# Reshaping a nanobody interface on a DUF402 protein

The target was a DUF402 domain-containing protein from the FCB group: MCDLVARGTDWVVLSYVSNRAWEVAGALLPAGSQTLAFYQTDVAHVLWRMCAPSGNLKGHLFHICRDVQVEEHKVSYLDLLLDIWISSDGVVEVLDREDVDVCYREGKLGEADLKAIAAEEKRIVTHWPVLVREMDALLSDL

The starting nanobody (VHH) was: QVQLVESGGGLVQVGGSLRLSCVVSGSLLRLSDVGWYRQAPGKRREMVADINPFQNDDYAGSVKGRFTISRDNAKKTSYLQMNNVKPEDTGVYYCRLRRLSDYWGQGTQVTVSS

The predicted pose of the binder on its target:
């Protein structure tokens, strides 16, 4: 269940509000926390901006992925498992790397996927402030 | 290996309650969709409940108001609380986790007796 916040030809921003508390990378997200999910065709990540019910930023979560498709009534992508958490204080944490290794050994990821994951991980870790500002700019035009 | 282990099944009387657990190896539970499915003898496996990473839950009409799905990411566990059980709730209950791929547990038997 989500609300449409904004969309363009090849991108969309969706809002999700949690029914219950949950956590990411040790950050507590109380019930009522809002996530703005940014999807854009041909971008190798999905970005979640997560705020407490008060509106306070908890952090940004980058999901490394491929095949992001933004269509009139759906968004689809292939989640490549590696996630990068950026805390409200700007601390970077890479999540779920061991799961990438497991899925590669199981044949669910290939060598090209590993190369794409590594390249996008480096790009995000290096340039995340710019990436966040670019996505925030989509919202400021509303 | 990604593993899902269900537990908590067994014999329960009509109108009773039972709680099923699904423990997920690794870190995958936190950001995955989780579902519970059931299969009665001679029938197709059917969705019972699901919950997304944002803790939004949904239910099959036949269990709405009686069953509750939840997850505890710190314990890497999804729960299915079954209240006011009926004979038609008898079956093997499976935990499903969807992220890169579909992962299924081995199932746990629930038998509702009169």
């Amino acid at each position: 269940m989500c609300d449409l916040v904004a969309r363009g030809t090849d991108w969309v921003v969706l809002s999700y509000v949690s029914n219950r508390a949950w956590e990411v990378a040790g950050a507590l997200l109380p019930a009522g926390s809002q996530t703005l999910a940014f999807y854009q065709t041909d971008v190798a990540h999905v970005l979640w901006r997560m705020c407490a019910p008060s509106g306070n930023l908890k952090g940004h979560l980058f999901h490394i992925c491929r095949d992001v498709q933004v269509e009139e009534h759906k968004v689809s992508y292939l989640d490549l498992l590696l996630d990068i958490w950026i805390s409200s204080d700007g601390v970077v944490e890479v999540l779920d790397r061991e799961d990438v290794d497991v899925c590669y050994r199981e044949g669910k990821l290939g060598e090209a996927d590993l190369k794409a994951i590594a390249a996008e991980e480096k790009r995000i870790v290096t340039h995340w402030p710019v990436l966040v500002r670019e996505m925030d700019a989509l919202l400021s035009d509303l | 290996q990604v593993q899902l282990v269900e537990s908590g099944g067994g014999l329960v009387q009509v109108g009773g309650s039972l709680r099923l657990s699904c423990v997920v190896s690794g870190s995958l539970l936190r950001l995955s969709d989780v579902g519970w499915y059931r299969q009665a003898p001679g029938k197709r496996r059917e969705m019972v409940a699901d919950i997304n990473p944002f803790q939004n839950d949904d239910y099959a009409g036949s269990v709405k108001g009686r069953f509750t799905i939840s997850r505890d990411n710190a314990k890497k566990t999804s729960y299915l609380q079954m209240n006011n059980v009926k004979p038609e709730d008898t079956g093997v209950y499976y935990c499903r986790l969807r992220r890169l791929s579909d992962y299924w547990g081995q199932g746990t038997q629930v038998t509702v007796s009169s």

The target site combined aromatic and nonpolar residues (Y16, W22, W48, L61), a polar loop (N19, R20), an acidic cluster (D79, D83, D96, D99) and a leucine-rich patch (L78, L81, L109). Numbering is sequential along each chain, with no antibody scheme.

All structures and binding effects came from a computer model rather than experiments. Each variant was built on, and compared with, the best design so far: the baseline.

## 1. P53I and S101Q

Pairing P53I in CDR2 with S101Q in CDR3 ranked worse than the start. P53 had grazed target W22 and W48, while S101 rested against target K108. The variant could not be placed reliably, and either larger side chain may have been responsible.

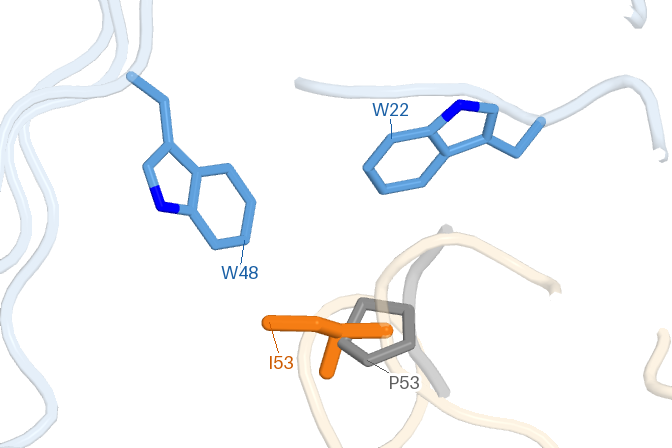
P53I near target W22 and W48, with the old side chain gray, the new one orange and target residues blue. The close-ups each come from a single predicted structure, whose polar contacts are dashed; some don't hold up in repeat predictions, and the text doesn't count them.

## 2. L31G

The predicted effect of L31G in CDR1 was negative. Leucine had packed against target W48, L61 and D83. No dependable pose emerged, but glycine has no side chain and probably left that surface uncovered.

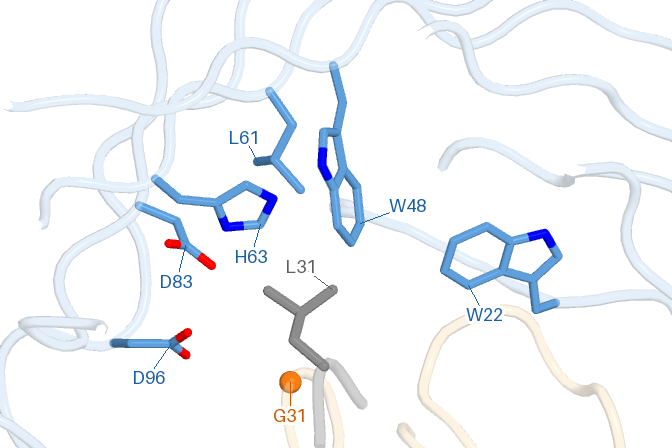
L31G beside target W48, L61 and D83.

## 3. P53A and F54H

The CDR2 swaps P53A and F54H scored about level with the baseline and were not kept. Alanine brushed target W22 and W48 much as proline had. Histidine retained phenylalanine's packing against target Y16 and W48, but lost W22, T35 and a backbone hydrogen bond to N19. New contacts may have compensated: binder S27 hydrogen-bonded to target D96 and D99, and binder I51 met target R20.

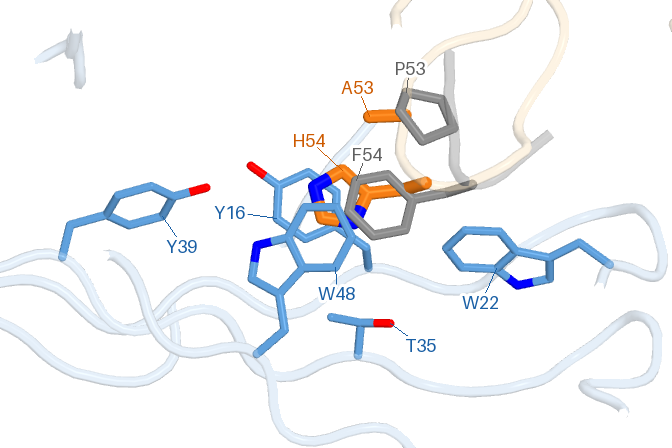
P53A and F54H with target Y16, W22, T35 and W48.

## 4. P53L and L100I

With P53L and the CDR3 swap L100I, the design ranked worse. L100 had nestled among target L78, L81, C103, K108 and L109. Isoleucine branches closer to the backbone and may have fitted poorly, or leucine may have crowded position 53. The pose was too uncertain to tell.

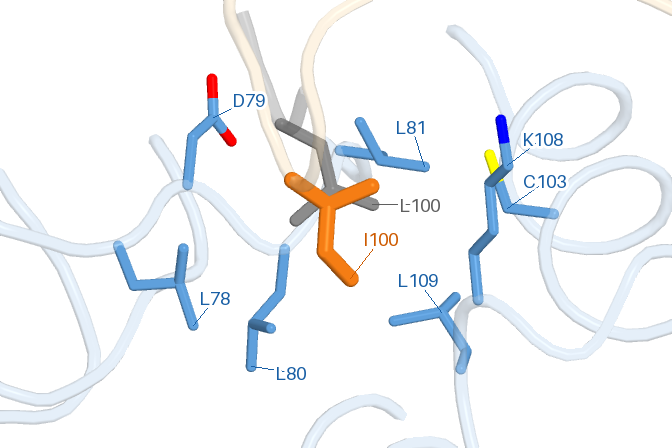
L100I among target L78, L81, C103, K108 and L109.

## 5. R30Q and R99I

R30Q in CDR1 plus R99I in CDR3 scored below the baseline. R30 had formed a salt bridge with target D96, and R99 with target D79, D83 and D96. The variant had no reliable pose, but removing positive charges opposite an acidic cluster was a plausible cause.

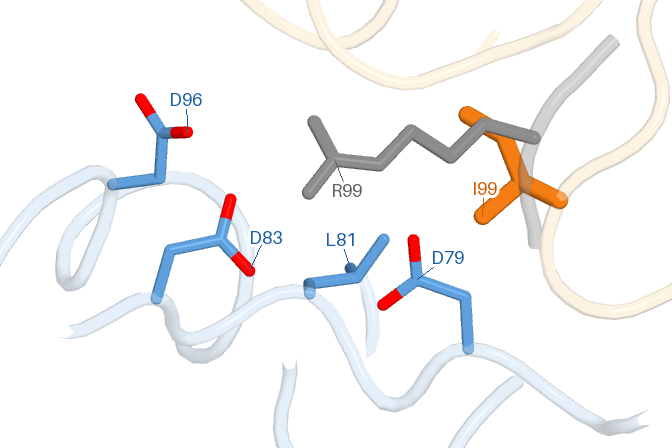
R99I facing target D79, L81, D83 and D96.

## 6. L28P

On its own, L28P in CDR1 had a negative predicted effect. Leucine had leaned on target D99. Proline restricts the backbone and lacks an amide hydrogen, so it may have distorted the loop, though no trustworthy structure confirmed this.

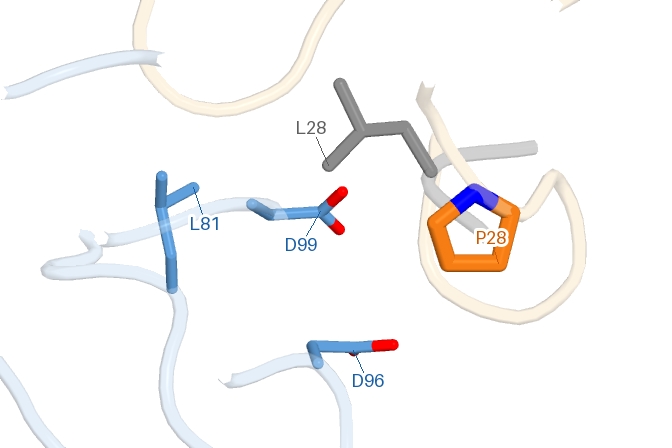
L28P near target L81, D96 and D99.

## 7. Q55G and R99S

Combining Q55G in CDR2 with R99S ranked worse. Q55 had lain against target R20 and W22, while R99, besides its salt bridges, had hydrogen-bonded to the backbone of target L81. The new placement was uncertain, and either shortened residue could have cost useful contacts.

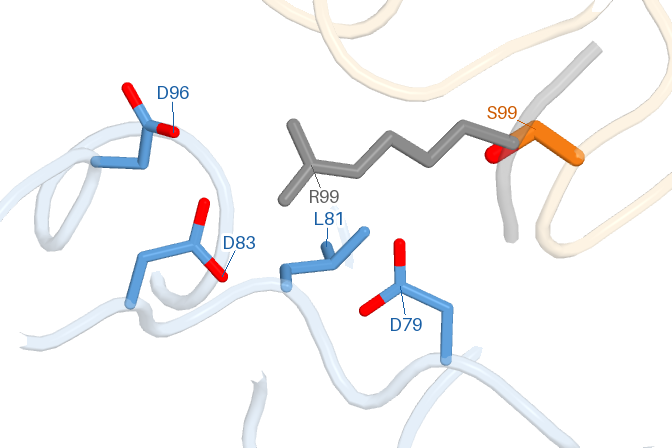
R99S with target D79, L81, D83 and D96.

## 8. R30K and L31F

The CDR1 pair R30K and L31F scored above the starting design and became the baseline. Lysine preserved the salt bridge to target D96. Phenylalanine kept leucine's contacts with target W48, L61 and D83 and also reached V24, H63 and L95. The broad ring probably covered this largely nonpolar surface more fully, although neither swap was tested alone.

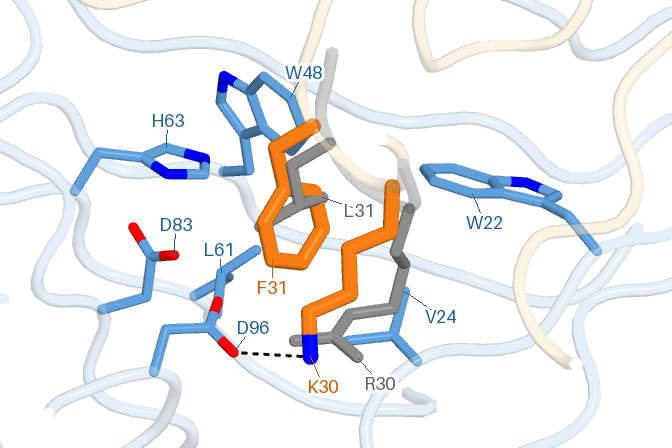
L31F and R30K with target V24, W48, L61, H63 and D96.

## 9. N56F and S101A

For N56F in CDR2 together with S101A, the predicted effect was negative. N56 had hydrogen-bonded to the backbone of target V17; phenylalanine, lacking a polar group, touched target M1 instead. Alanine also gave up serine's contact with target K108. Either loss could have mattered.

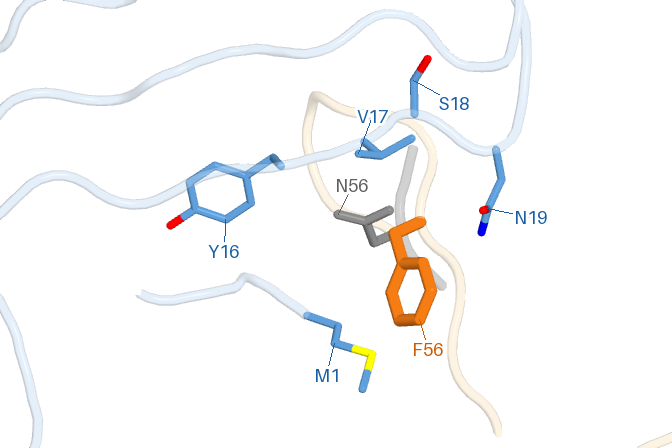
N56F near target M1, V17 and N19.

## 10. Q55Y

The single swap Q55Y ranked better and was carried forward. Like glutamine, tyrosine lay against target R20 and W22, but it added packing and a backbone hydrogen bond with N19. Binder F31 and P53 gained contact with target W22, and binder F54 regained its backbone bond to target N19.

These gains apparently outweighed the loss of polar links from binder D57 to target N19 and R20, and from binder I69 to R20.

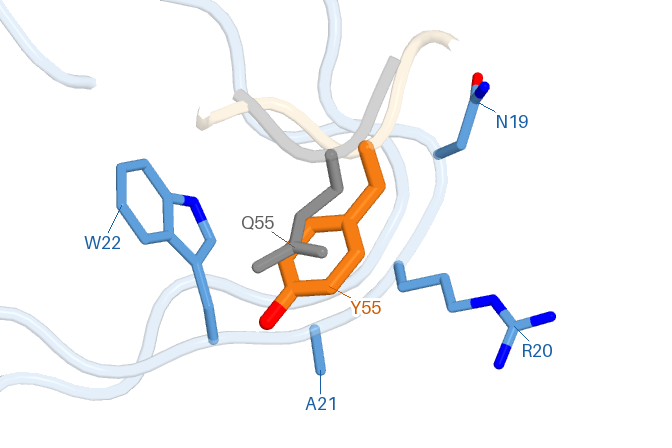
Q55Y alongside target N19, R20, A21 and W22.

## 11. I51D and P53K

Introducing I51D and P53K into CDR2 put the design below the baseline. I51 had made no lasting contact, whereas aspartate formed a salt bridge with target R20. Lysine kept proline's contact with target W48 but lost W22. Binder F54 also lost W22 and its backbone bond to target N19, while binder Y55 paired with the backbone of N19 and R20. The new bonds seemingly did not repay the disruption around F54.

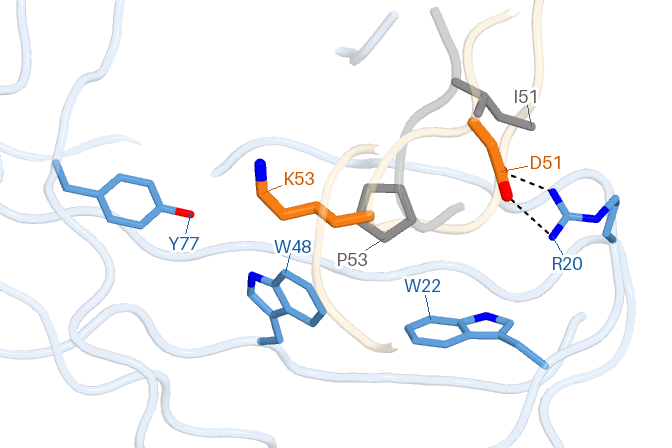
P53K and I51D with target R20, W22 and W48.

## 12. L28N and Y55H

L28N with Y55H had a positive predicted effect, and both entered the baseline. Where leucine had only touched target D99, asparagine hydrogen-bonded to D96 and D99. Binder R99 gained salt bridges to the same aspartates, although binder S27 lost its backbone bond to D99.

Histidine kept tyrosine's backbone bond to target N19 and its contact with R20, but shed packing against N19 and W22. Binder N56 gained a hydrogen bond to N19. A better polar match to the acidic cluster was a likely contributor, but the swaps' effects could not be separated.

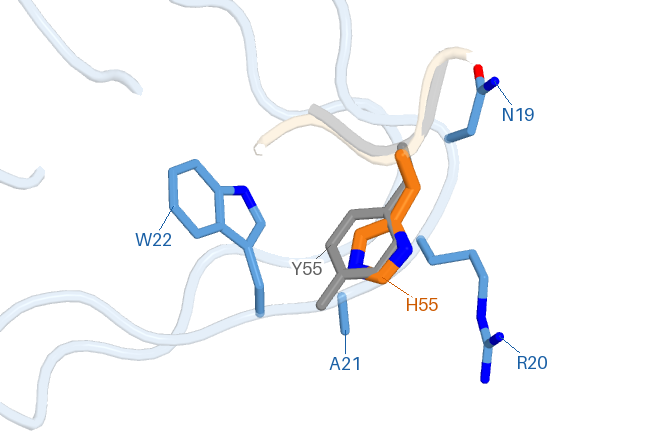
Y55H beside target N19, R20 and W22.

## 13. G26V and I51D

The variant carrying G26V in CDR1 and I51D ranked far worse. G26 had only skimmed target D99, and I51 had no steady partner, so the old contacts did not explain the drop. No convincing pose emerged; loop strain from valine or a charge at a nonpolar position remained possibilities.

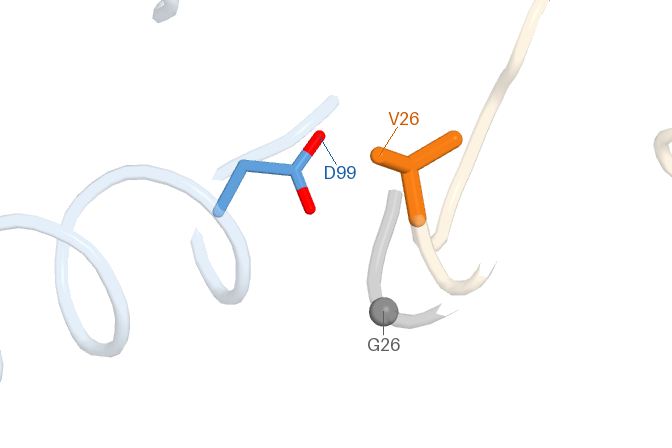
G26V near target D99.

## 14. P53K and N56H

Together, P53K and N56H scored far below the baseline. Histidine rested on target N19 without asparagine's hydrogen bonds to V17 and N19. As in variant 11, binder positions 53 and 54 lost target W22, and backbone pairing with N19 shifted from position 54 to 55. That recurrence suggested that lysine rearranged the loop, with the missing N56 bonds perhaps adding to the cost.

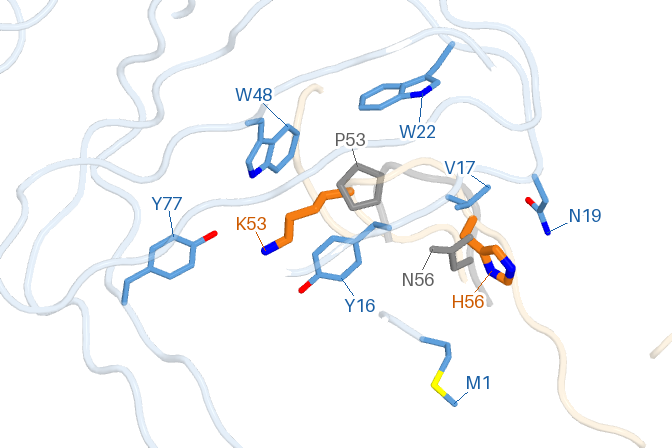
N56H and P53K with target V17, N19, W22 and W48.

## 15. I51D and N56H

The predicted effect of I51D plus N56H was strongly negative. The pair removed the asparagine that bonded to target V17 and N19 and put a charge in place of a nonpolar residue. Without a credible pose, the cause stayed unresolved. Every variant containing either swap ranked worse, but neither was tried alone.

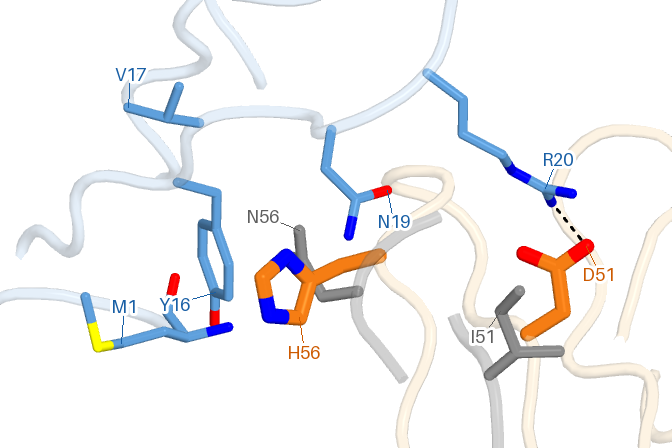
N56H and I51D near target V17, N19 and R20.

## The resulting design

The best design was variant 12, which carried L28N, R30K, L31F and Q55H relative to the start: QVQLVESGGGLVQVGGSLRLSCVVSGSNLKFSDVGWYRQAPGKRREMVADINPFHNDDYAGSVKGRFTISRDNAKKTSYLQMNNVKPEDTGVYYCRLRRLSDYWGQGTQVTVSS

It ranked far better than the starting nanobody, and its interface was predicted with moderate confidence.

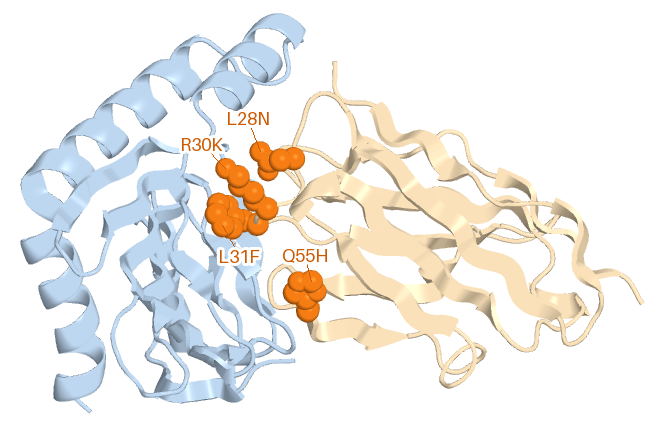
The final complex, with the target pale blue, the binder pale orange and side chains changed from the start as orange spheres.

## What this target wants from a binder

Opposite target D96 and D99, the predictions favored hydrogen-bond donors and positive charges, supplied by binder N28, K30 and R99. On the nonpolar surface around target W22 and W48, they favored aromatic rings at binder positions 31 and 54, with a compact residue at 53. Binder L100 covered the leucine-rich patch.

Along target V17 to R20, the preferred arrangement was tyrosine or histidine at binder position 55 and a small, hydrogen-bonding asparagine at 56.

The predictions argued against glycine at binder position 31 and proline at 28. On the less direct evidence of paired swaps, they also disfavored bulky residues at 53, rings at 56, aspartate at 51 and removing the charge at 99.